# Mutating a minibinder against the TusC homolog of Vibrio vulnificus

Target, the TusC homolog: MSQLTYLFRTAPHSHSSGREGVDALLAASAYCEAISVVFIGDGVYQLLAGQQTASILCKDYAPMFKLFDLYDIEHVYVCQQSLQQRGLTSEDLLIEVEVVDTAQLQGVLHNSAQLLSF

Starting binder: SALEDAVLRLIYLYRKYGDGDLDRFIERITRPQRRSMRSLRGILPEEDLRSRTRSFYSAVDEFRRRMN

Co-folded model of the target and the binder:
């Protein structure tokens, strides 16, 4: 169970915040086993796959999200409501995630004593 | 502990991205956090939001202590 959640909330145009967050959490994976990652709001755009115009804006750090699997980051959550409001599904994302509804999201965030936002 | 983990991440971010300006760095990490708490209204109860805010500022205070 993770005590610290990395919350990604901003669109890729806030390039330094998202890139810095992913860098910091990957660095922590070396000695933190239970890392929790949540994408909510415009943060879901940071995970857009492939040929989307938004993926060009994430070009410098989009491959870092693909490292989650290699680094055994297993708890990657994406807010269902945030996807639906933006006309997206999990099939539009460049990595496999757990799509969570509001009740599930409440549970994840309730179990985190600390949140850091990116 | 969650406090220690958060402080270690703030130290990491400050040393790598902070340009030596502690006050500016703290402002830069605090603004997104406040916006996150606002966007979580309606998802988390107000008491949980207040608790997370207190926890964050505790981490910031400890981080500032270690960087002085």
């Amino acid at each position: 169970m993770s005590q610290l959640t990395y919350l990604f909330r901003t669109a890729p145009h806030s390039h330094s915040s998202g890139r810095e967050g992913v860098d910091a959490l990957l660095a922590a994976s070396a000695y933190c086993e239970a890392i929790s990652v949540v994408f909510i709001g415009d943060g879901v755009y940071q995970l857009l796959a492939g040929q989307q115009t938004a993926s060009i804006l994430c070009k410098d750090y989009a491959p870092m999200f693909k490292l989650f699997d290699l680094y055994d980051i297993e708890h990657v959550y994406v807010c269902q409501q945030s996807l639906q409001q933006r006309g997206l599904t999990s099939e539009d994302l460049l990595i496999e995630v757990e799509v969570v509804d509001t009740a599930q999201l409440q549970g994840v965030l309730h179990n985190s004593a600390q949140l850091l936002s990116f | 502990s969650a406090l220690e983990d958060a402080v270690l991440r703030l130290i990491y971010l400050y040393r790598k991205y902070g340009d030596g300006d502690l006050d500016r760095f703290i402002e830069r990490i605090t603004r997104p956090q406040r916006r996150s708490m606002r966007s979580l209204r309606g998802i988390l109860p107000e008491e949980d939001l207040r608790s997370r805010t207190r926890s964050f500022y505790s981490a910031v205070d400890e981080f500032r202590r270690r960087m002085n």

All structures and outcomes here were predicted by computer, and none was tested experimentally.

## Step 1: S39M

Binder S39, in helix 2, only grazed target R9. Replacing it with methionine was expected to reduce affinity sharply, so the starting binder remained the reference. No reliable binding pose emerged, perhaps because the longer side chain lacked room.

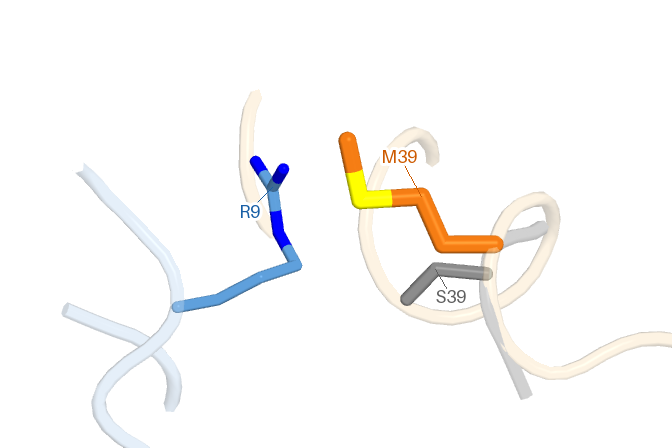
S39M overlaid on the reference pose near target R9, with the old side chain gray, the new one orange and target residues blue. These views use one predicted model apiece and draw its polar contacts as dashes; the text goes by what most predictions agree on, which may be fewer bonds.

## Step 2: S55A

In binder helix 3, S55 hydrogen-bonded to the backbone of target A113 and, through its own backbone, to target Q114. Predicted affinity was essentially unchanged with alanine, and the reference stayed. Only the Q114 bond survived, suggesting that the serine hydroxyl contributed little.

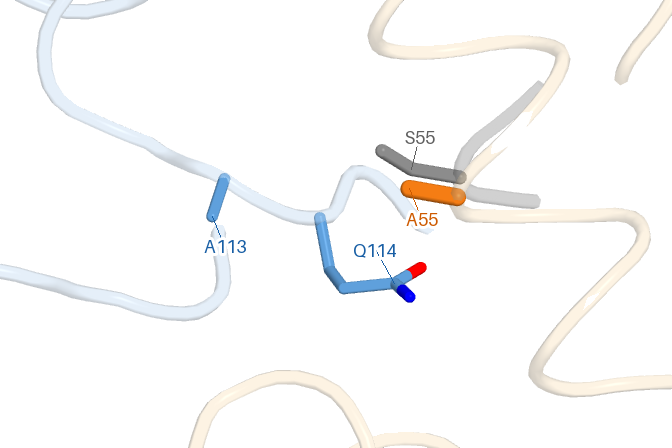
S55A beside target A113 and Q114.

## Step 3: L10D, Y17F, I43V, F56Y

In binder helix 1, L10 brushed target L116, while Y17 lay against target E20 and D23, hydrogen-bonding to the latter. Binder loop residue I43 touched target T102 and L105, and F56 in helix 3 rested on target L116.

A large drop in affinity was expected, and the set was discarded. The variant had no dependable pose. Removing the Y17 hydroxyl or putting polar groups near L116 could each have been responsible.

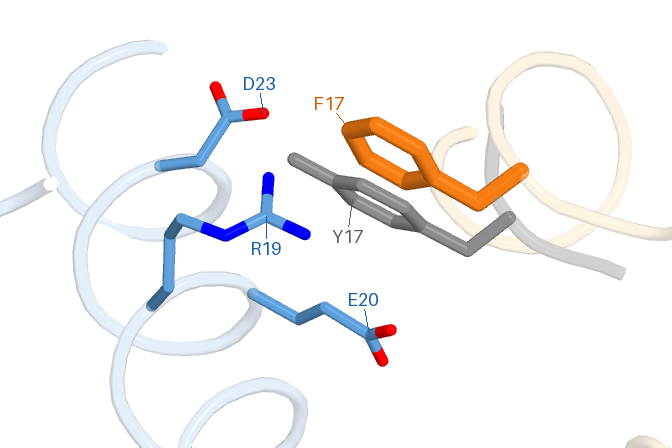
Y17F on the reference pose, with target R19, E20 and D23.

## Step 4: L8R, R52L

Binder L8, in helix 1, had no lasting target contact. R52, in helix 3, hydrogen-bonded to the backbone of target L109, H110 and S112 and leaned on target L115.

The pair was expected to enhance affinity and became the reference. R8 made no lasting contact either, while L52 settled against target S112 and L115. Binder D48 gained packing against target H110, and binder D5 left target L4. Leucine may have suited this partly nonpolar patch better than a charge, though neither mutation was tried alone.

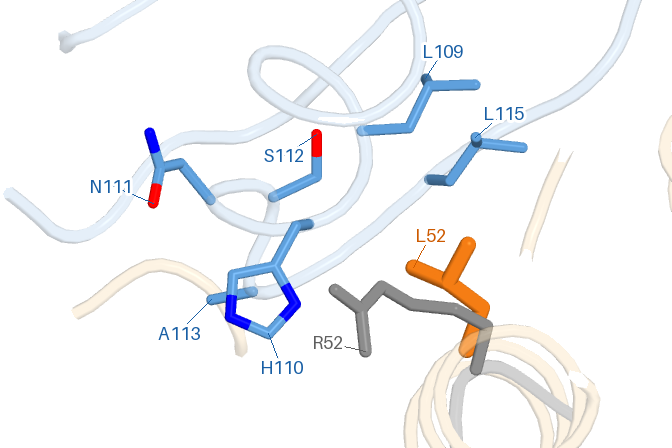
R52L among target L109, H110, S112 and L115.

## Step 5: A2Q, L3K, Y12F, L44F

Along binder helix 1, A2 touched target A113 and Q114, L3 skimmed Q114, and Y12 covered target D23, A24 and A27, hydrogen-bonding to D23. Binder loop residue L44 met target Q106 and L109.

Expected affinity fell steeply, leaving the reference in place. No convincing complex formed. Loss of the Y12 hydroxyl and crowding at positions 2 or 44 were possible causes.

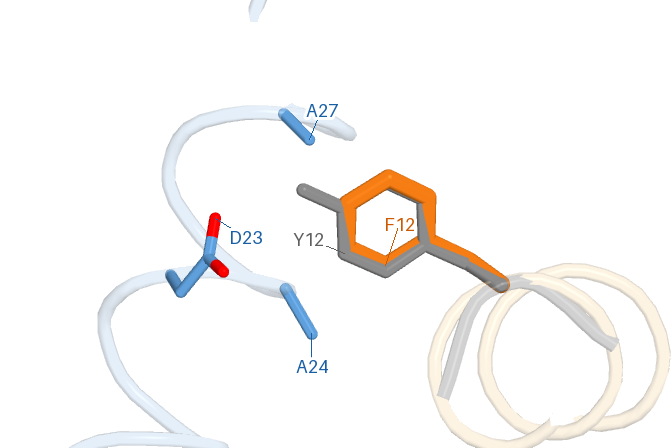
Y12F on the reference pose, facing target D23, A24 and A27.

## Step 6: L13F

Binder L13, in helix 1, nestled against target E20, A24 and F118. Phenylalanine was expected to reduce affinity greatly and was not kept. F13 touched only E20, so the rigid ring probably could not fit where leucine had.

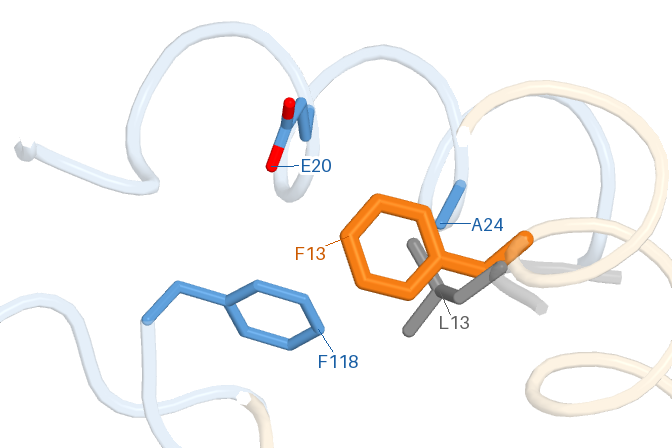
L13F with target E20, A24 and F118.

## Step 7: L13F, L52F

Phenylalanine replaced both binder L13, which faced target E20, A24 and F118, and binder L52, which faced target S112 and L115. The prediction was for much lower affinity, and the reference stood. The pose was uncertain, and because L13F alone had been so costly, little could be learned about L52F.

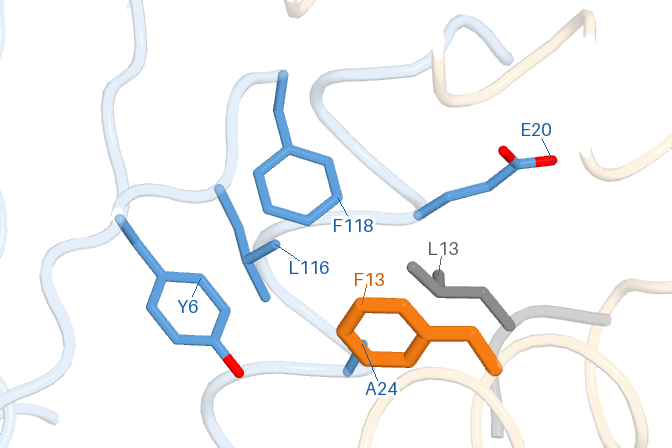
L13F amid target Y6, E20, A24, L116 and F118.

## Step 8: L3F, L13M, R35K, S55I

Binder L3 lightly touched target Q114, and binder L13 met target E20, A24 and F118. In helix 2, binder R35 sat near the like charge of target R9, while binder S55 bonded to target A113 and Q114.

These mutations were expected to reduce affinity severely and were dropped. No trustworthy pose was found. Methionine may have fitted leucine's site poorly, but the effects could not be separated.

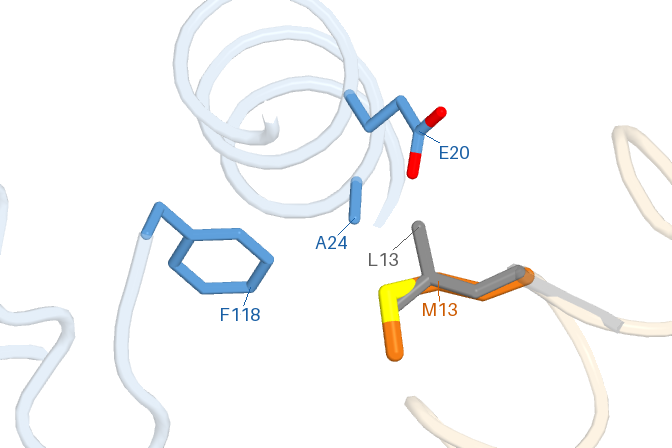
L13M on the reference pose, near target E20, A24 and F118.

## Step 9: Y12F, K16N

Both helix 1 residues engaged target D23, binder Y12 through a hydrogen bond and binder K16 through a salt bridge. Far weaker binding was predicted, so the reference was retained. The variant lacked a clear pose, plausibly because the acid lost a hydroxyl partner and a positive charge together.

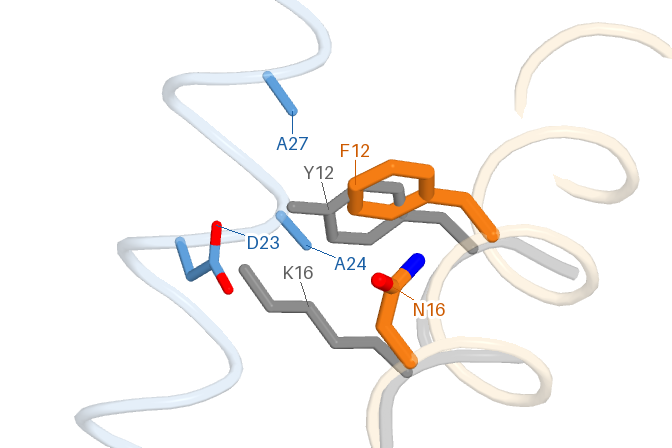
Y12F and K16N on the reference pose, with target D23, A24 and A27.

## Step 10: A2D, P32L, S36E, D48S

Binder A2 contacted target A113 and Q114. In binder helix 2, P32 grazed target R9 and S117, and S36 hydrogen-bonded to S117. Binder D48, in helix 3, bonded to and lay against target H110.

The combination was expected to reduce affinity heavily and was set aside. It could not be placed reliably on the target. Added bulk near S117 or loss of the H110 bond might have contributed.

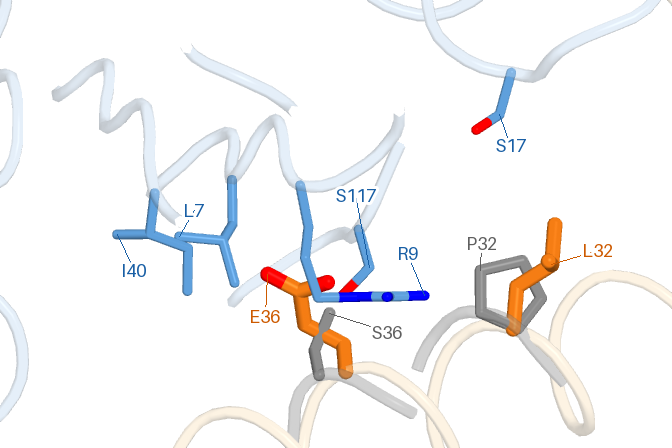
S36E and P32L on the reference pose, near target L7, R9 and S117.

## Step 11: L3Y

Binder L3, near the start of helix 1, made only glancing contact with target Q114. Tyrosine brought a large predicted loss of affinity, and the reference was unchanged. Y3 had no persistent target contact, a difference too small to explain the result.

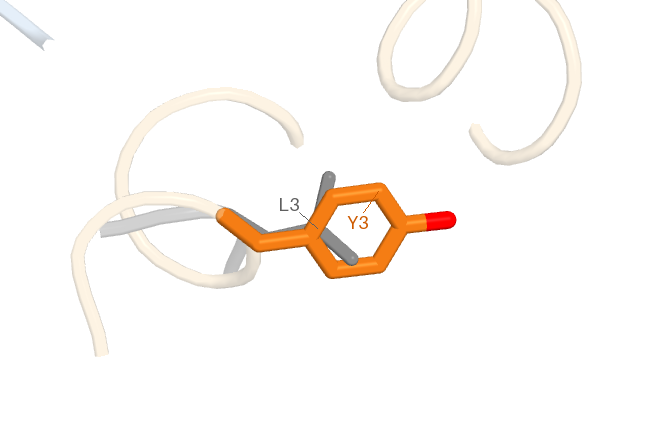
L3Y with the old binder overlaid on the new pose and no target residue close enough to draw.

## Step 12: Y17R, L52V

Binder Y17 lay on target E20 and D23 and hydrogen-bonded to D23, while binder L52 touched target S112 and L115. Affinity was expected to fall substantially, and neither mutation was kept. No secure pose appeared. Although arginine complements acids, it may have missed the ring's packing, or valine may have been too short.

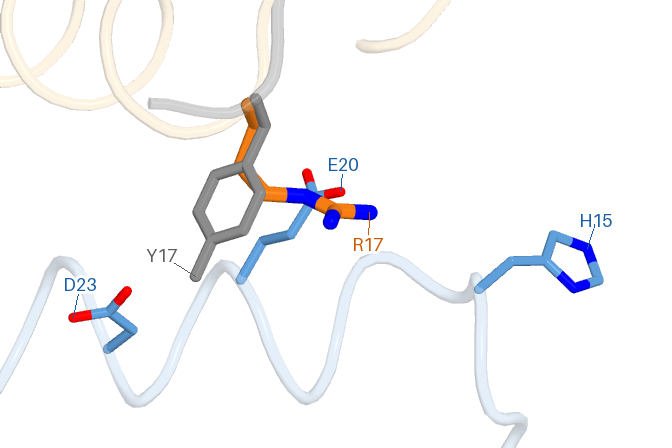
Y17R on the reference pose, with target H15, E20 and D23.

## Step 13: L40I, L52F

Binder L40, in helix 2, rested against target I40 and L109, and binder L52 against target S112 and L115. This pair was expected to reduce affinity markedly, so the reference held. The pose was unresolved. Both replacements were hydrophobic, pointing to shape as the likely problem at one or both sites.

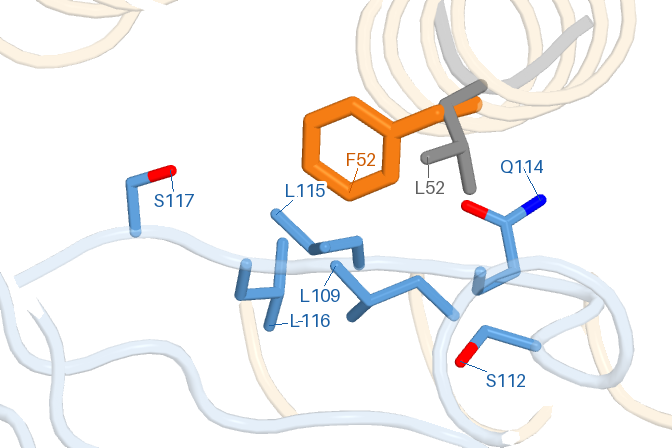
L52F on the reference pose, near target L109, S112 and L115.

## Step 14: L3Y, D19G, R35E, S39A

Binder L3 skimmed target Q114, and binder loop residue D19 had no regular target contact. Binder R35 stood close to the positive target R9, and binder S39 brushed target R9 and I40.

Together the mutations were expected to enhance affinity, and all entered the reference. E35 formed a salt bridge with target R9, Y3 and A39 only grazed target Q114 and R9 respectively, and G19 stayed clear. Turning repulsion into attraction was the likeliest explanation, though R35E was not isolated. L3Y, costly alone, was tolerated in this company.

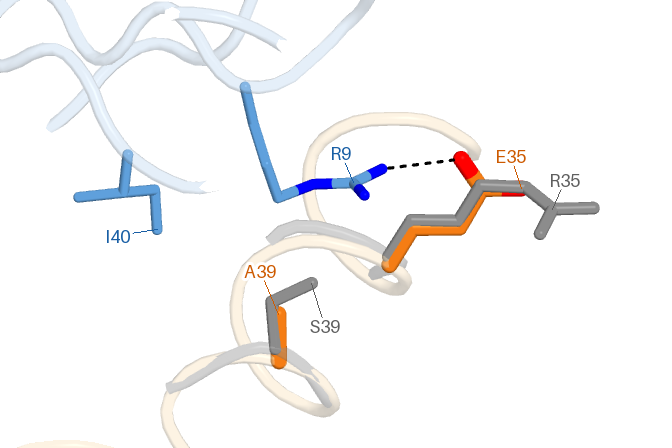
R35E and S39A with target R9 and I40.

## Step 15: R9S

The binder's own R9, in helix 1, stretched across target Y6, A24, A28 and L116 and hydrogen-bonded to the A24 backbone. Serine was expected to enhance affinity, making this variant the reference.

S9 hydrogen-bonded to target Y6 and, through its backbone, to target Y31. Binder D5 and R8 now met Y31 and binder L10 reached target L116, although binder S36 lost a bond to target R9. Removing a bulky charge from a largely nonpolar site probably let the helix settle more closely.

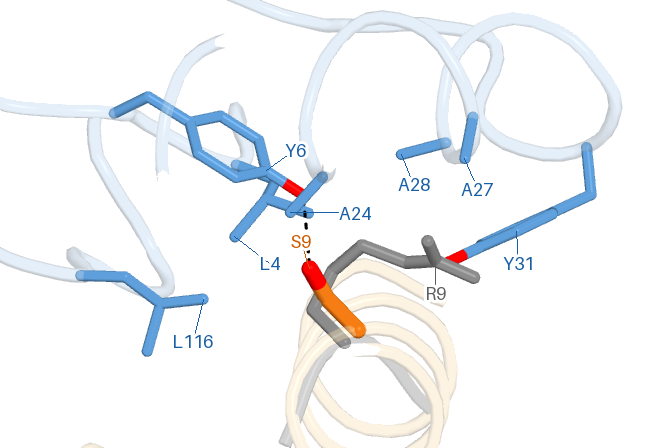
Binder R9S among target Y6, A24, A28, Y31 and L116.

## Step 16: S36H, S55L

Binder S36 hydrogen-bonded to target S117, and binder S55 to target A113 and Q114. Lower affinity was expected for the pair, which was not adopted.

H36 kept the S117 bond and pressed against target R9, S117 and F118, while L55 retained only the backbone bond to Q114. Binder A2, A39 and I43 gained contacts, but binder L10 and Q33 lost their packing on target L116 and L115 respectively. The larger side chains may have nudged the binder off that strand.

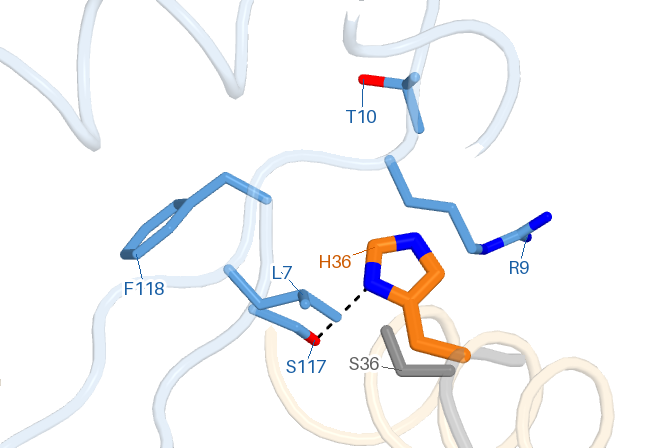
S36H near target R9, S117 and F118.

## Step 17: S9M, Y12H, P32N, I43N

Binder S9 bonded to target Y6 and Y31, and binder Y12 engaged target D23, A24 and A27. Binder P32 rested on target S117, and the backbone of binder I43 bonded to target Q106.

The set was expected to reduce affinity considerably and was not carried forward. M9 lay across target Y6, A24, A28 and L116, as arginine had. H12 kept the D23 bond but lost A27, N32 bonded to target R9 and the S117 backbone, and N43 kept the Q106 bond. Binder L10, Y17 and Q33 all lost packing. Renewed bulk at position 9 may have displaced helix 1, though the other mutations could share the blame.

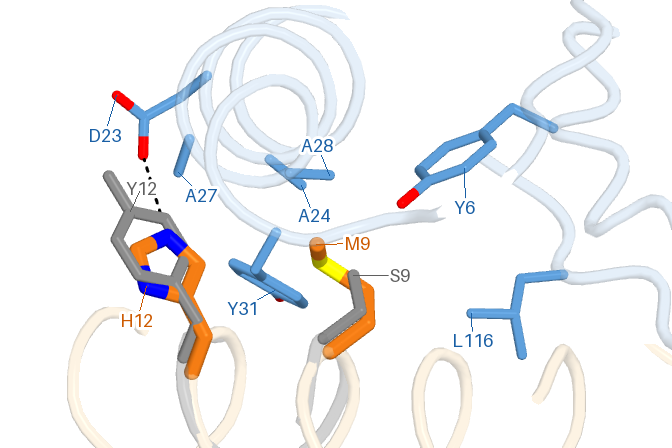
S9M and Y12H with target Y6, D23, A24, A27 and Y31.

## The final design

The best design came from step 15 and carried L3Y, L8R, R9S, D19G, R35E, S39A and R52L. Its interface was predicted with confidence, and its expected affinity was far above that of the starting binder.

Final binder: SAYEDAVRSLIYLYRKYGGGDLDRFIERITRPQRESMRALRGILPEEDLRSLTRSFYSAVDEFRRRMN

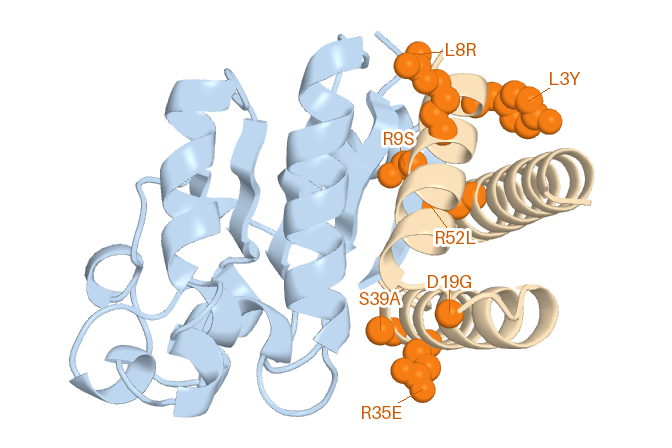
The final complex, with the target pale blue, the binder pale orange and the mutated side chains as orange spheres.

## What this target wants from a binder

On binder helix 1, the predictions favored a small polar residue at position 9 beside target Y6, and leucine at 13 against target A24 and F118. Binder Y12, K16 and Y17 supplied hydrogen bonds and positive charge around target D23, and every variant altering them fared poorly, though always with several mutations at once.

On helices 2 and 3, the favored designs paired binder R28 with target E20 and an acid at 35 with target R9. Binder Q33 and S36 bonded to target S117, and binder D48 to target H110. Leucines at binder positions 40, 44 and 52, together with F56, covered the hydrophobic surface around target L109, L115 and L116. Binder position 55 accepted serine or alanine.

The predictions argued most directly against arginine at binder position 9, phenylalanine at 13 and methionine at 39, and more tentatively against positive charge at 35 or 52 and bulk at 36 or 55. Overall, they favored matched charges and compact side chains that fit over larger ones that merely added contacts.